The target is acylphosphatase from Gemmatimonadota.

Target sequence: MKSVHLLVTGRVQGVGFRWFVRQKARELRLAGWVMNRGDGSVEVAASGEADDLERLEKALRKGPPGASVTDVTPIAEGSGGELNAPFEIRR

Starting nanobody, numbered sequentially along its chain: QLQLVESGGGLVQAGGSMRLSCAASGTSFMLLVGWHRQAPGKQRELVAKILLSYPNYDDSVKGRFTISRDNTKNTVYLQMNSLKVEDTAVYYCAAIVDSYNENSYWGQGTQVTVSS

Modelled complex:
Amino acid sequence: MKSVHLLVTGRVQGVGFRWFVRQKARELRLAGWVMNRGDGSVEVAASGEADDLERLEKALRKGPPGASVTDVTPIAEGSGGELNAPFEIRR
Amino acid sequence: QLQLVESGGGLVQAGGSMRLSCAASGTSFMLLVGWHRQAPGKQRELVAKILLSYPNYDDSVKGRFTISRDNTKNTVYLQMNSLKVEDTAVYYCAAIVDSYNENSYWGQGTQVTVSS
């Protein structure tokens, strides 16, 4: 099991992005969460197999209709805790 | 402990091709891997990077270089085509293995020399 913590930038809030991510992550049986940040980006933490994490990243870059993803980048956080299933929208 | 070992460098004529490899030991996963280069008298610059399976390239190498990864061999490759004398540099592999570890791990570098 591997973990990623990613920041998604672009026109990504108010377009159903968090629902899109949760649906995709649950199809891939990934643990973790997605949330909106105050700066307009979307933050994603996910745990699962490397190939499934790669599929999630590809989905993030595509996004749902109405989204325009500029970039997906890793972010460093001090949290090392396990992520929980099922994948949830936070806040 | 994580170790990165670059290989594949050497001397090649302009217009030629070369493939660099960055093999990792001490981990089964690398989140972000980059190739950097440093020419004599120049600052180190990022040439290409791959986040999971998504590549990104510096404009100076776009269309000529291809970064790829093989998770089964825990190895990242840089295929360099249409090489130019200005591609001459020491090439370094660098990796971040997961999101919560801010440390970058670096290889020792491999020399690429492009002669005209």

Every structure and binding effect described here is inferred by computation, and none has been measured.

We begin with S53Y and Y54F, neighbors in the nanobody's CDR2 loop. The starting design has no reliable placement on the target, so we cannot say what Ser53 or Tyr54 touches. This mutant is predicted to bind worse. It has no reliable placement either, which leaves no contacts to explain the result.

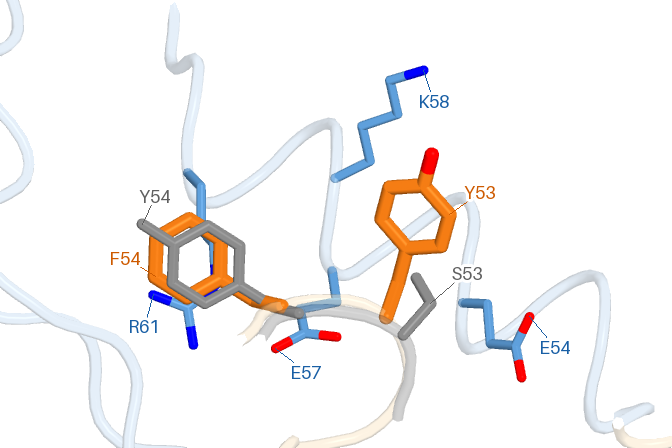
S53Y and Y54F with target Glu54, Glu57, Lys58 and Arg61; in close-ups, old side chains are gray, new ones orange and target residues blue. These views use one predicted model apiece and draw its polar contacts as dashes; the text follows the consensus of the predictions, so the two can differ.

Back on the starting design, Y54Q trades the aromatic ring of Tyr54 for a flexible amide. Predicted binding is reduced. The pose is still uncertain, so the reason stays open, and we keep the tyrosine.

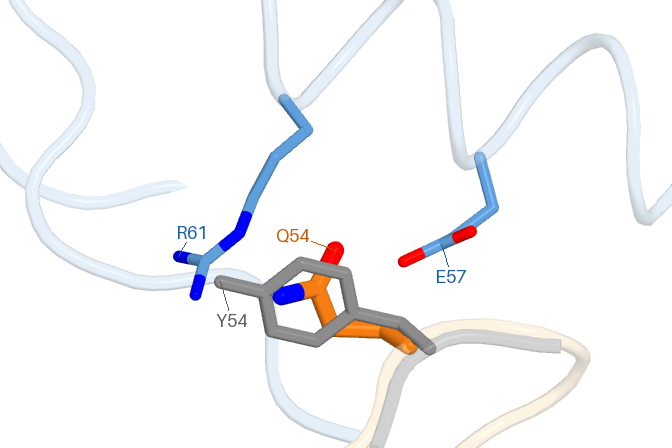
Y54Q with target Glu57 and Arg61.

The next mutant pairs S53F in CDR2 with Y100L in CDR3, again at residues without known partners. The pair is computed to be unfavorable. Both positions become more hydrophobic, but no definite binding mode emerges.

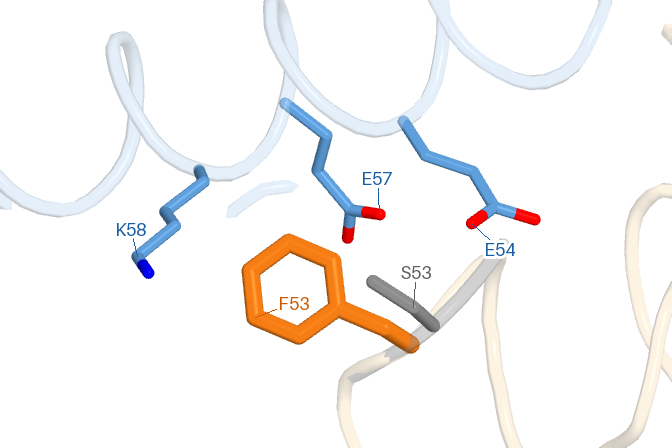
S53F with target Glu54, Glu57 and Lys58.

Now consider E102L, which replaces an acidic CDR3 residue of the starting design, its contacts likewise unknown. Predicted binding is greatly improved, and this becomes the best design so far. The nanobody now takes a definite position, with its Leu102 against target Pro74, Ile75 and Ala76. That stretch is nonpolar, so it probably welcomes a leucine, whereas a glutamate would have to shed water with no opposite charge to compensate.

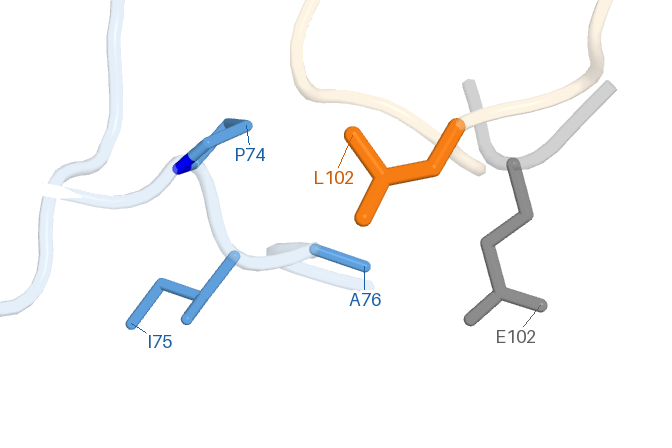
E102L with target Pro74, Ile75 and Ala76.

With Leu102 carried forward, we try S53D. The binder's Ser53 rests against target Glu54. The modelled interface deteriorates sharply. Asp53 forms a salt bridge with target Lys58, but it also sits close to the negative charge of Glu54, and the binder's Phe29 loses touch with target Ala50. Repulsion likely outweighs the new bridge: a charge has to suit all of its neighbors.

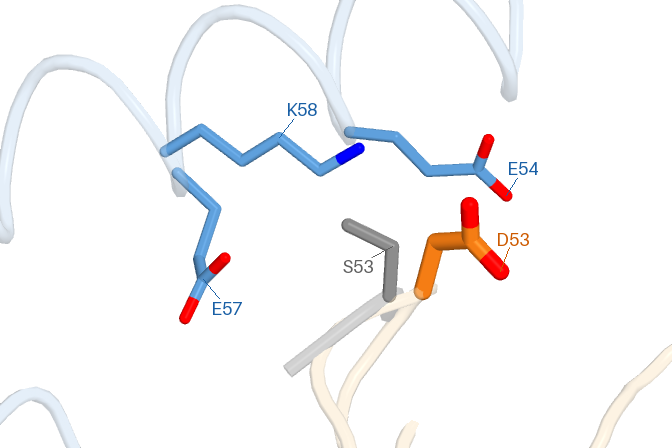
S53D with target Glu54, Glu57 and Lys58.

Next come S28Y in CDR1 and D98P in CDR3. The binder's Ser28 hydrogen-bonds to target Lys2, while its Asp98 has no lasting partner. This mutant is predicted to bind better, and both substitutions join the best design so far.

Tyr28 makes no consistent contact, and Pro98 only grazes target Ser3 and Glu77. Elsewhere, binder Ser53 gains a backbone hydrogen bond to target Glu57, while binder Phe29 leaves target Val4 and Ala50, and binder Ser99 loses a hydrogen bond to the backbone of target His5. These contacts do not readily explain the gain. Proline may stiffen the loop, or removing an acid near Glu77 may help, but neither substitution is tested alone.

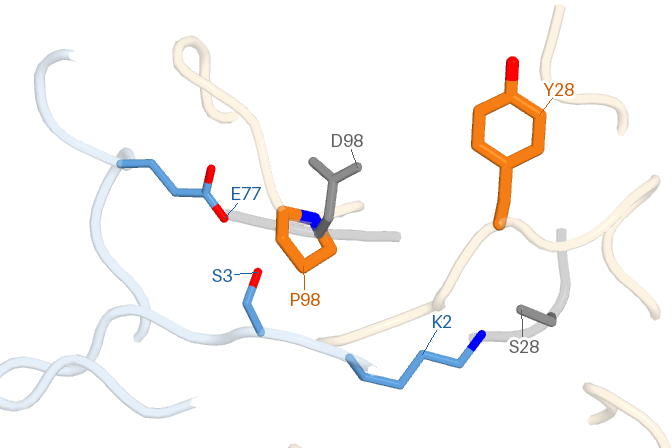
D98P and S28Y with target Lys2, Ser3 and Glu77.

On that design we make Y54Q and N103K. The binder's Tyr54 lies against target Arg61, and its Asn103, in CDR3, has no regular contact. The combination is predicted to be harmful. Gln54 still meets Arg61 and Lys103 finds no partner, but the backbone hydrogen bond from binder Ser53 to target Glu57 disappears. Since Y54Q was unfavorable alone, it is the likelier cause.

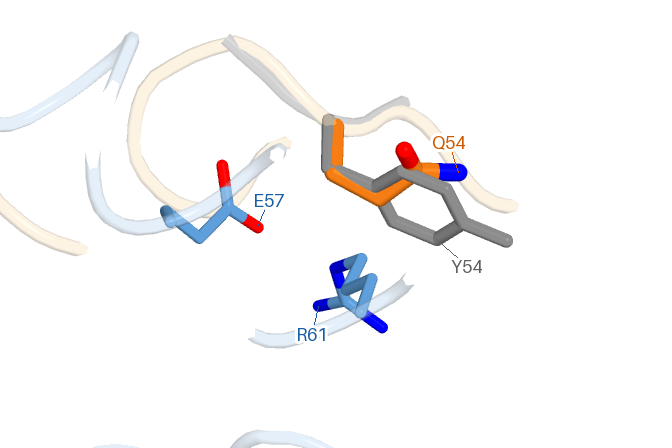
Y54Q with target Glu57 and Arg61.

The following mutant changes all three loops, with L32Y, L51R and L102V. In CDR1, Leu32 brushes target Pro74; in CDR2, Leu51 sits on target Glu57, Val72 and Pro74; and in CDR3, Leu102 covers target Ile75 and Ala76. Predicted binding is greatly reduced, and the nanobody can no longer be placed reliably. A bulkier ring, a charge and a shorter side chain arrive together around a largely nonpolar patch, and any of them could spoil the fit.

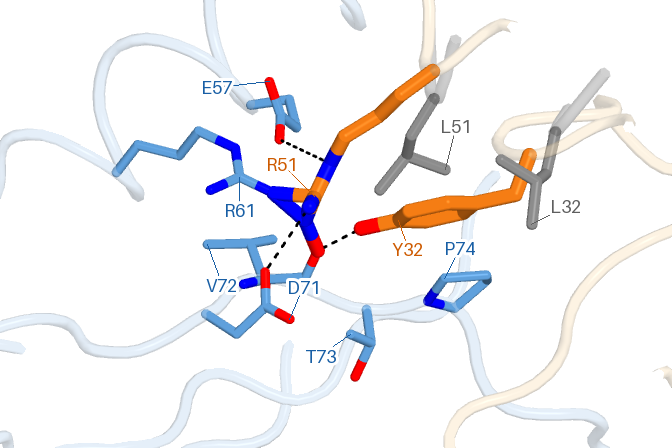
L51R and L32Y with target Glu57, Arg61 and Asp71 through Pro74.

What about L102M by itself? It swaps the leucine on target Ile75 and Ala76 for an unbranched hydrophobic residue. This mutant is predicted to bind worse. Met102 reaches both of those residues and Pro74 as well, yet binder Ser53 loses its backbone hydrogen bond to target Glu57. Touching more of the patch is evidently not enough; perhaps the more flexible methionine holds the nanobody less precisely.

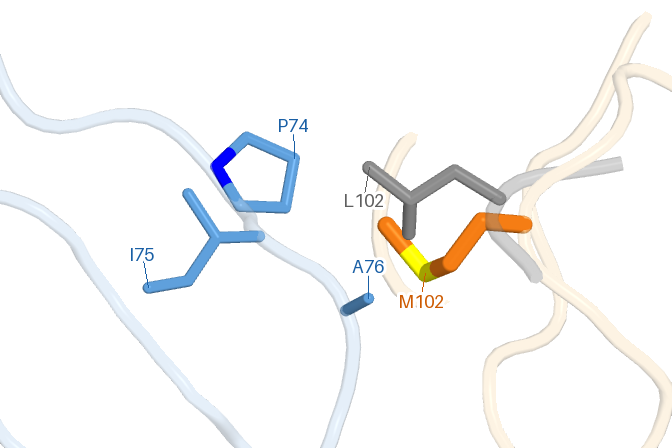
L102M with target Pro74, Ile75 and Ala76.

We turn to S53L with S99R. The binder's Ser53 touches target Glu54 and bonds through its backbone to Glu57, while its Ser99, in CDR3, shares a main-chain hydrogen bond with target Glu77. The pair is computed to be strongly unfavorable.

Leu53 keeps the serine's contacts, but Arg99 loses the hydrogen bond and merely skims Glu77. New packing, of binder Leu32 on target Pro74 and binder Leu51 on target Leu6, does not compensate. The lost backbone pairing may be the cost, although a greasy leucine among the target's glutamates could contribute too.

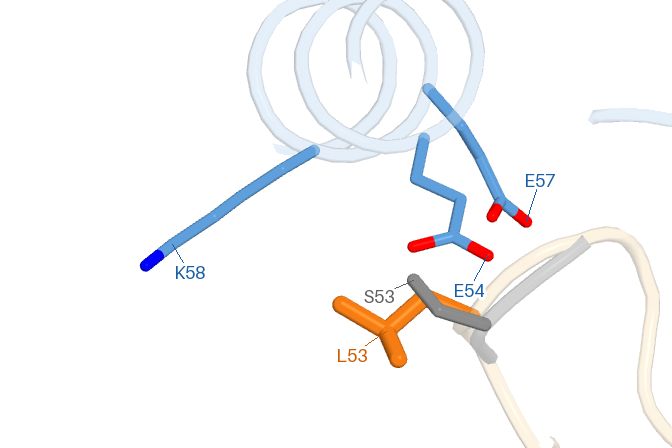
S53L with target Glu54, Glu57 and Lys58.

Another mutant combines S53D, S99K and L102I. The two serines again start with their contacts to target Glu54, Glu57 and Glu77, and the leucine with target Ile75 and Ala76. It is predicted to bind far worse, and no dependable pose remains. S53D was already very unfavorable alone, so we learn little about the lysine or the isoleucine.

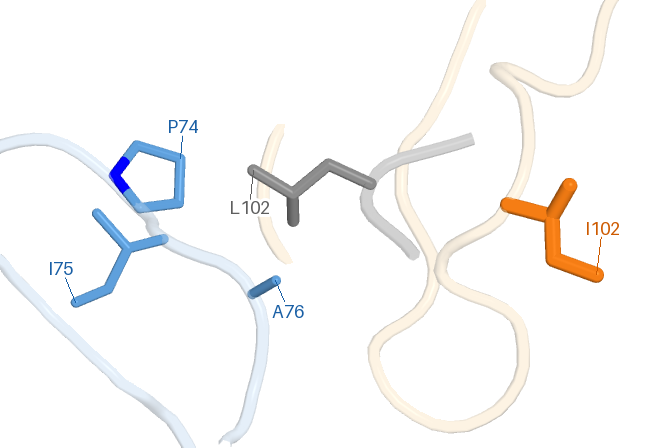
L102I, laid onto the earlier design's pose, with target Pro74, Ile75 and Ala76.

Now take L52D and L102W. Leu52, in CDR2, nestles against target Leu53, Glu54 and Glu57, and binder Leu102 against target Ile75 and Ala76. The modelled interface deteriorates severely, leaving the pose uncertain. Aspartate would bring a negative charge beside two glutamates, and tryptophan may be too large for the leucine's site. Either could be responsible.

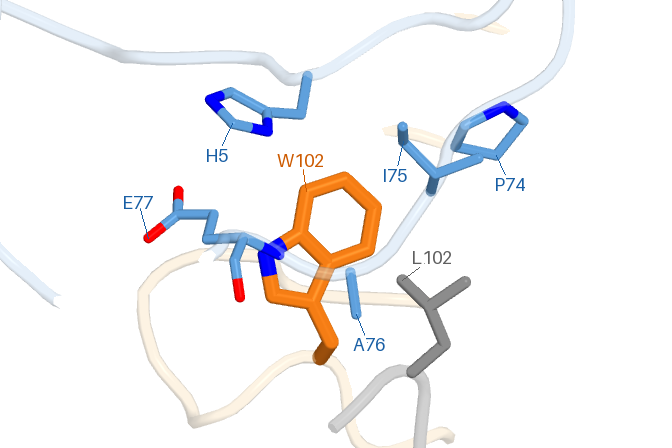
L102W, laid onto the earlier design's pose, with target His5 and Pro74 through Glu77.

P98S replaces the CDR3 proline, which has only glancing contact with target Ser3 and Glu77. The substitution is predicted to be harmful. Ser98 makes no persistent contact. With so little direct interaction at stake, proline's advantage over serine plausibly comes from restricting the shape of the loop.

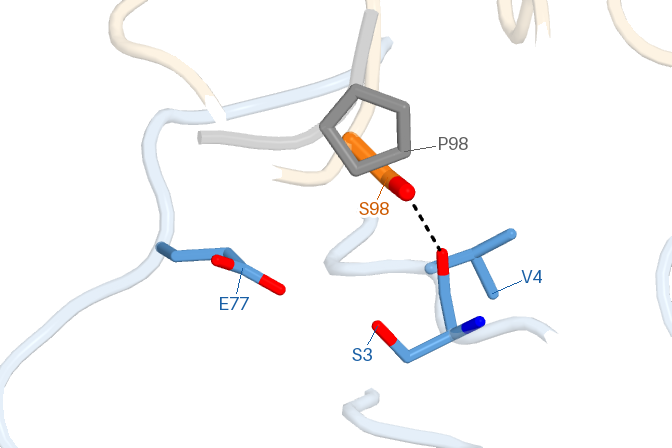
P98S with target Ser3, Val4 and Glu77.

Next, L32I and L51F exchange hydrophobic residues for other hydrophobic residues. The binder's Leu32 is at the edge of target Pro74, and its Leu51 lies across target Glu57, Val72 and Pro74. Predicted binding falls steeply, and the mutant has no convincing placement. Shape seems to matter here as well as hydrophobicity, though we cannot tell which position is the sensitive one.

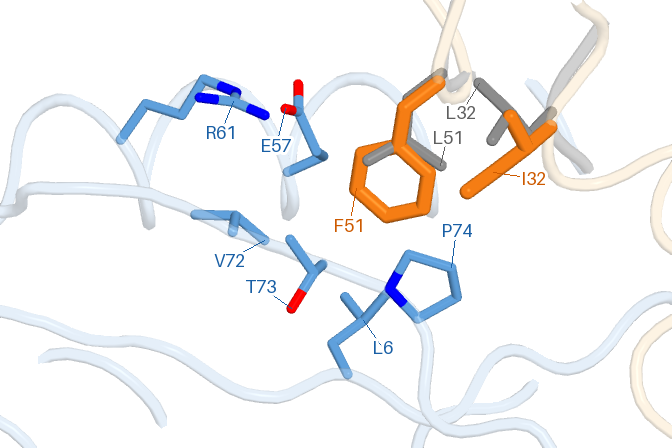
L51F and L32I with target Leu6, Glu57, Arg61 and Val72 through Pro74.

Consider F29W, N56T and Y100R together. Phe29 in CDR1 touches target Lys2, Asn56 in CDR2 has no stable partner, and Tyr100 in CDR3 leans on target Ser79. The modelled interface improves, and all three substitutions enter the best design so far.

Trp29 spreads over target Lys2, Val4, Ala50 and Leu53. Thr56 still has no partner, and Arg100 only lightly meets the target loop from Ala76 to Ser79. The larger ring covering a mostly nonpolar surface is an attractive explanation, but this mutant cannot assign the credit.

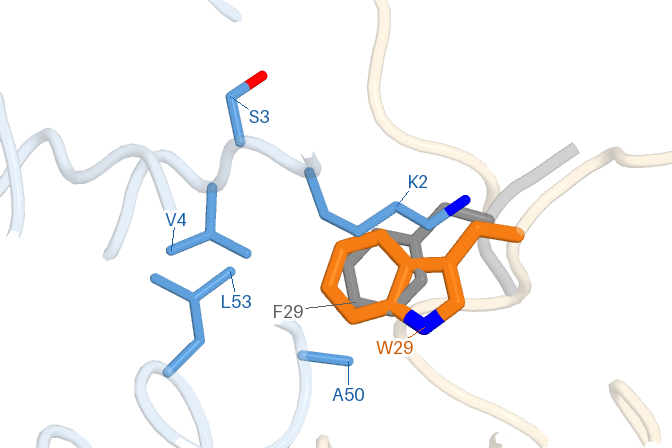
F29W with target Lys2, Ser3, Val4, Ala50 and Leu53.

From there, W29F and R100Y restore the earlier residues, and Y54Q accompanies them. The binder's Trp29 and Arg100 have the contacts we just saw, and its Tyr54 rests on target Arg61. Predicted binding is reduced.

Phe29 keeps target Lys2 and Val4 but misses Ala50 and Leu53. Gln54 touches target Glu57 and Arg61, Tyr100 skims target Ala76 through Gly78, and binder Leu31 picks up target Pro74. The smaller ring at position 29 may matter, but Y54Q carries a predicted penalty of its own.

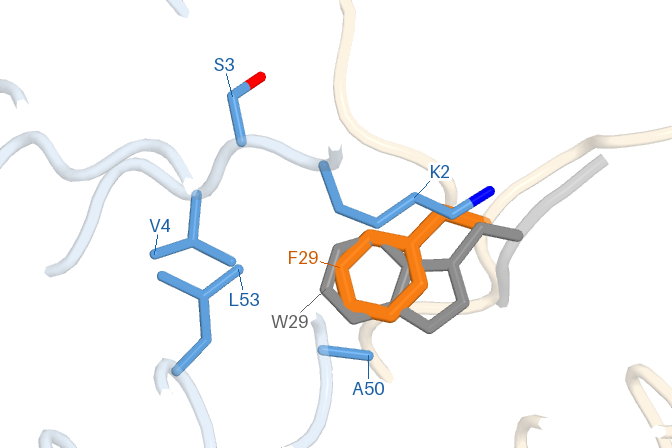
W29F with target Lys2, Ser3, Val4, Ala50 and Leu53.

W29I and R100Q again replace the tryptophan spanning target Lys2, Val4, Ala50 and Leu53, and the arginine beside target Ala76 through Ser79. This mutant is predicted to bind much worse. Ile29 reaches only Lys2, and Gln100 grazes Ala76 through Gly78. Binder Leu31 gains target Pro74, but binder Leu52 leaves target Leu53, and the framework's Asn71 leaves target Ala50. This fits a need for a broad side chain at position 29, although losing the arginine's charge near target Glu77 could also count.

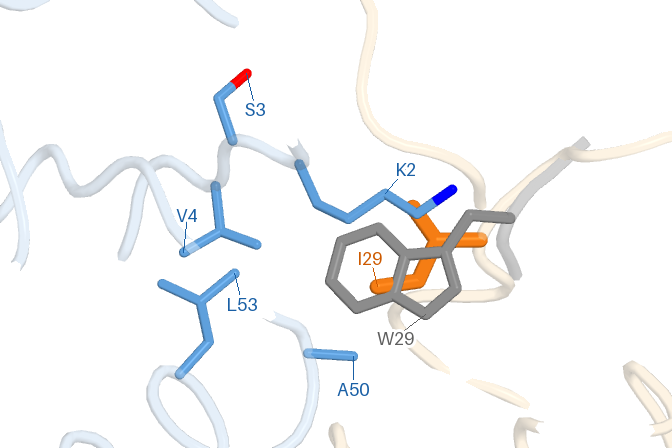
W29I with target Lys2, Ser3, Val4, Ala50 and Leu53.

Then we have L31M with Y54N. Leu31, in CDR1, contacts target Val4, and binder Tyr54 contacts target Arg61. The pair is computed to be unfavorable. Asn54 hydrogen-bonds to target Glu57 and lies against it, Lys58 and Arg61, while Met31 makes no steady contact. The binder also loses Leu52 against target Leu53, Asn71 against target Ala50, and the Ser53 backbone bond to Glu57. The new polar contact apparently cannot pay for a looser fit elsewhere.

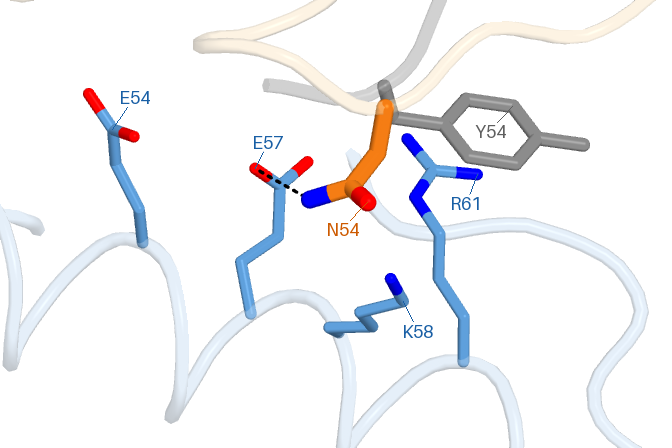
Y54N with target Glu54, Glu57, Lys58 and Arg61.

The best design overall carries S28Y, F29W, N56T, D98P, Y100R and E102L. It is predicted to bind far better than the starting design, with moderate confidence in the modelled interface.

Final sequence: QLQLVESGGGLVQAGGSMRLSCAASGTYWMLLVGWHRQAPGKQRELVAKILLSYPTYDDSVKGRFTISRDNTKNTVYLQMNSLKVEDTAVYYCAAIVPSRNLNSYWGQGTQVTVSS

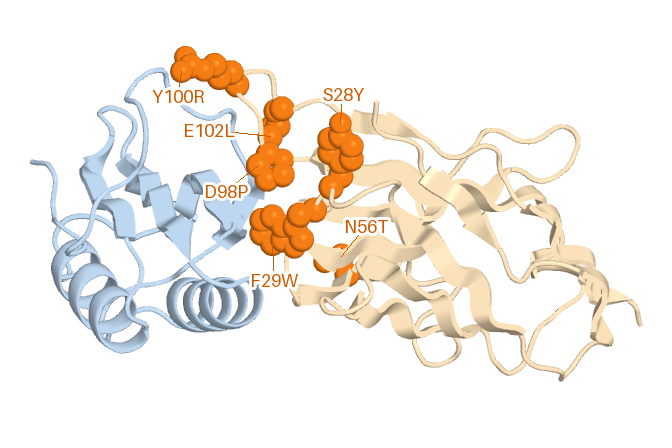
The whole final complex, with the target pale blue, the binder pale orange and the side chains that differ from the start as orange spheres.

So what does this target want from a binder? The predictions favor well-fitted hydrophobic side chains on two patches. Target Pro74, Ile75 and Ala76 take leucine at binder position 102, the clearest single gain, with binder Leu51 alongside on target Val72 and Pro74. Target Lys2, Val4, Ala50 and Leu53 appear to suit a broad aromatic residue, Trp29, supported by binder Leu31, though the tryptophan was never tested alone.

Along the target's helix, the favored design keeps Leu52, a small neutral Ser53 and Tyr54, while its framework Asn71 hydrogen-bonds to target Asp51 and Glu54. In CDR3, it keeps Pro98 and the backbone pairing of Ser99 with target Glu77.

The predictions argue against acidic residues at binder positions 53 and 102, methionine at 102, glutamine at 54 and serine at 98. Less directly, through combined substitutions, they discourage an acid at 52, bulk at 53, a smaller residue at 29, long basic residues at 99 and replacing the leucines at 32 and 51.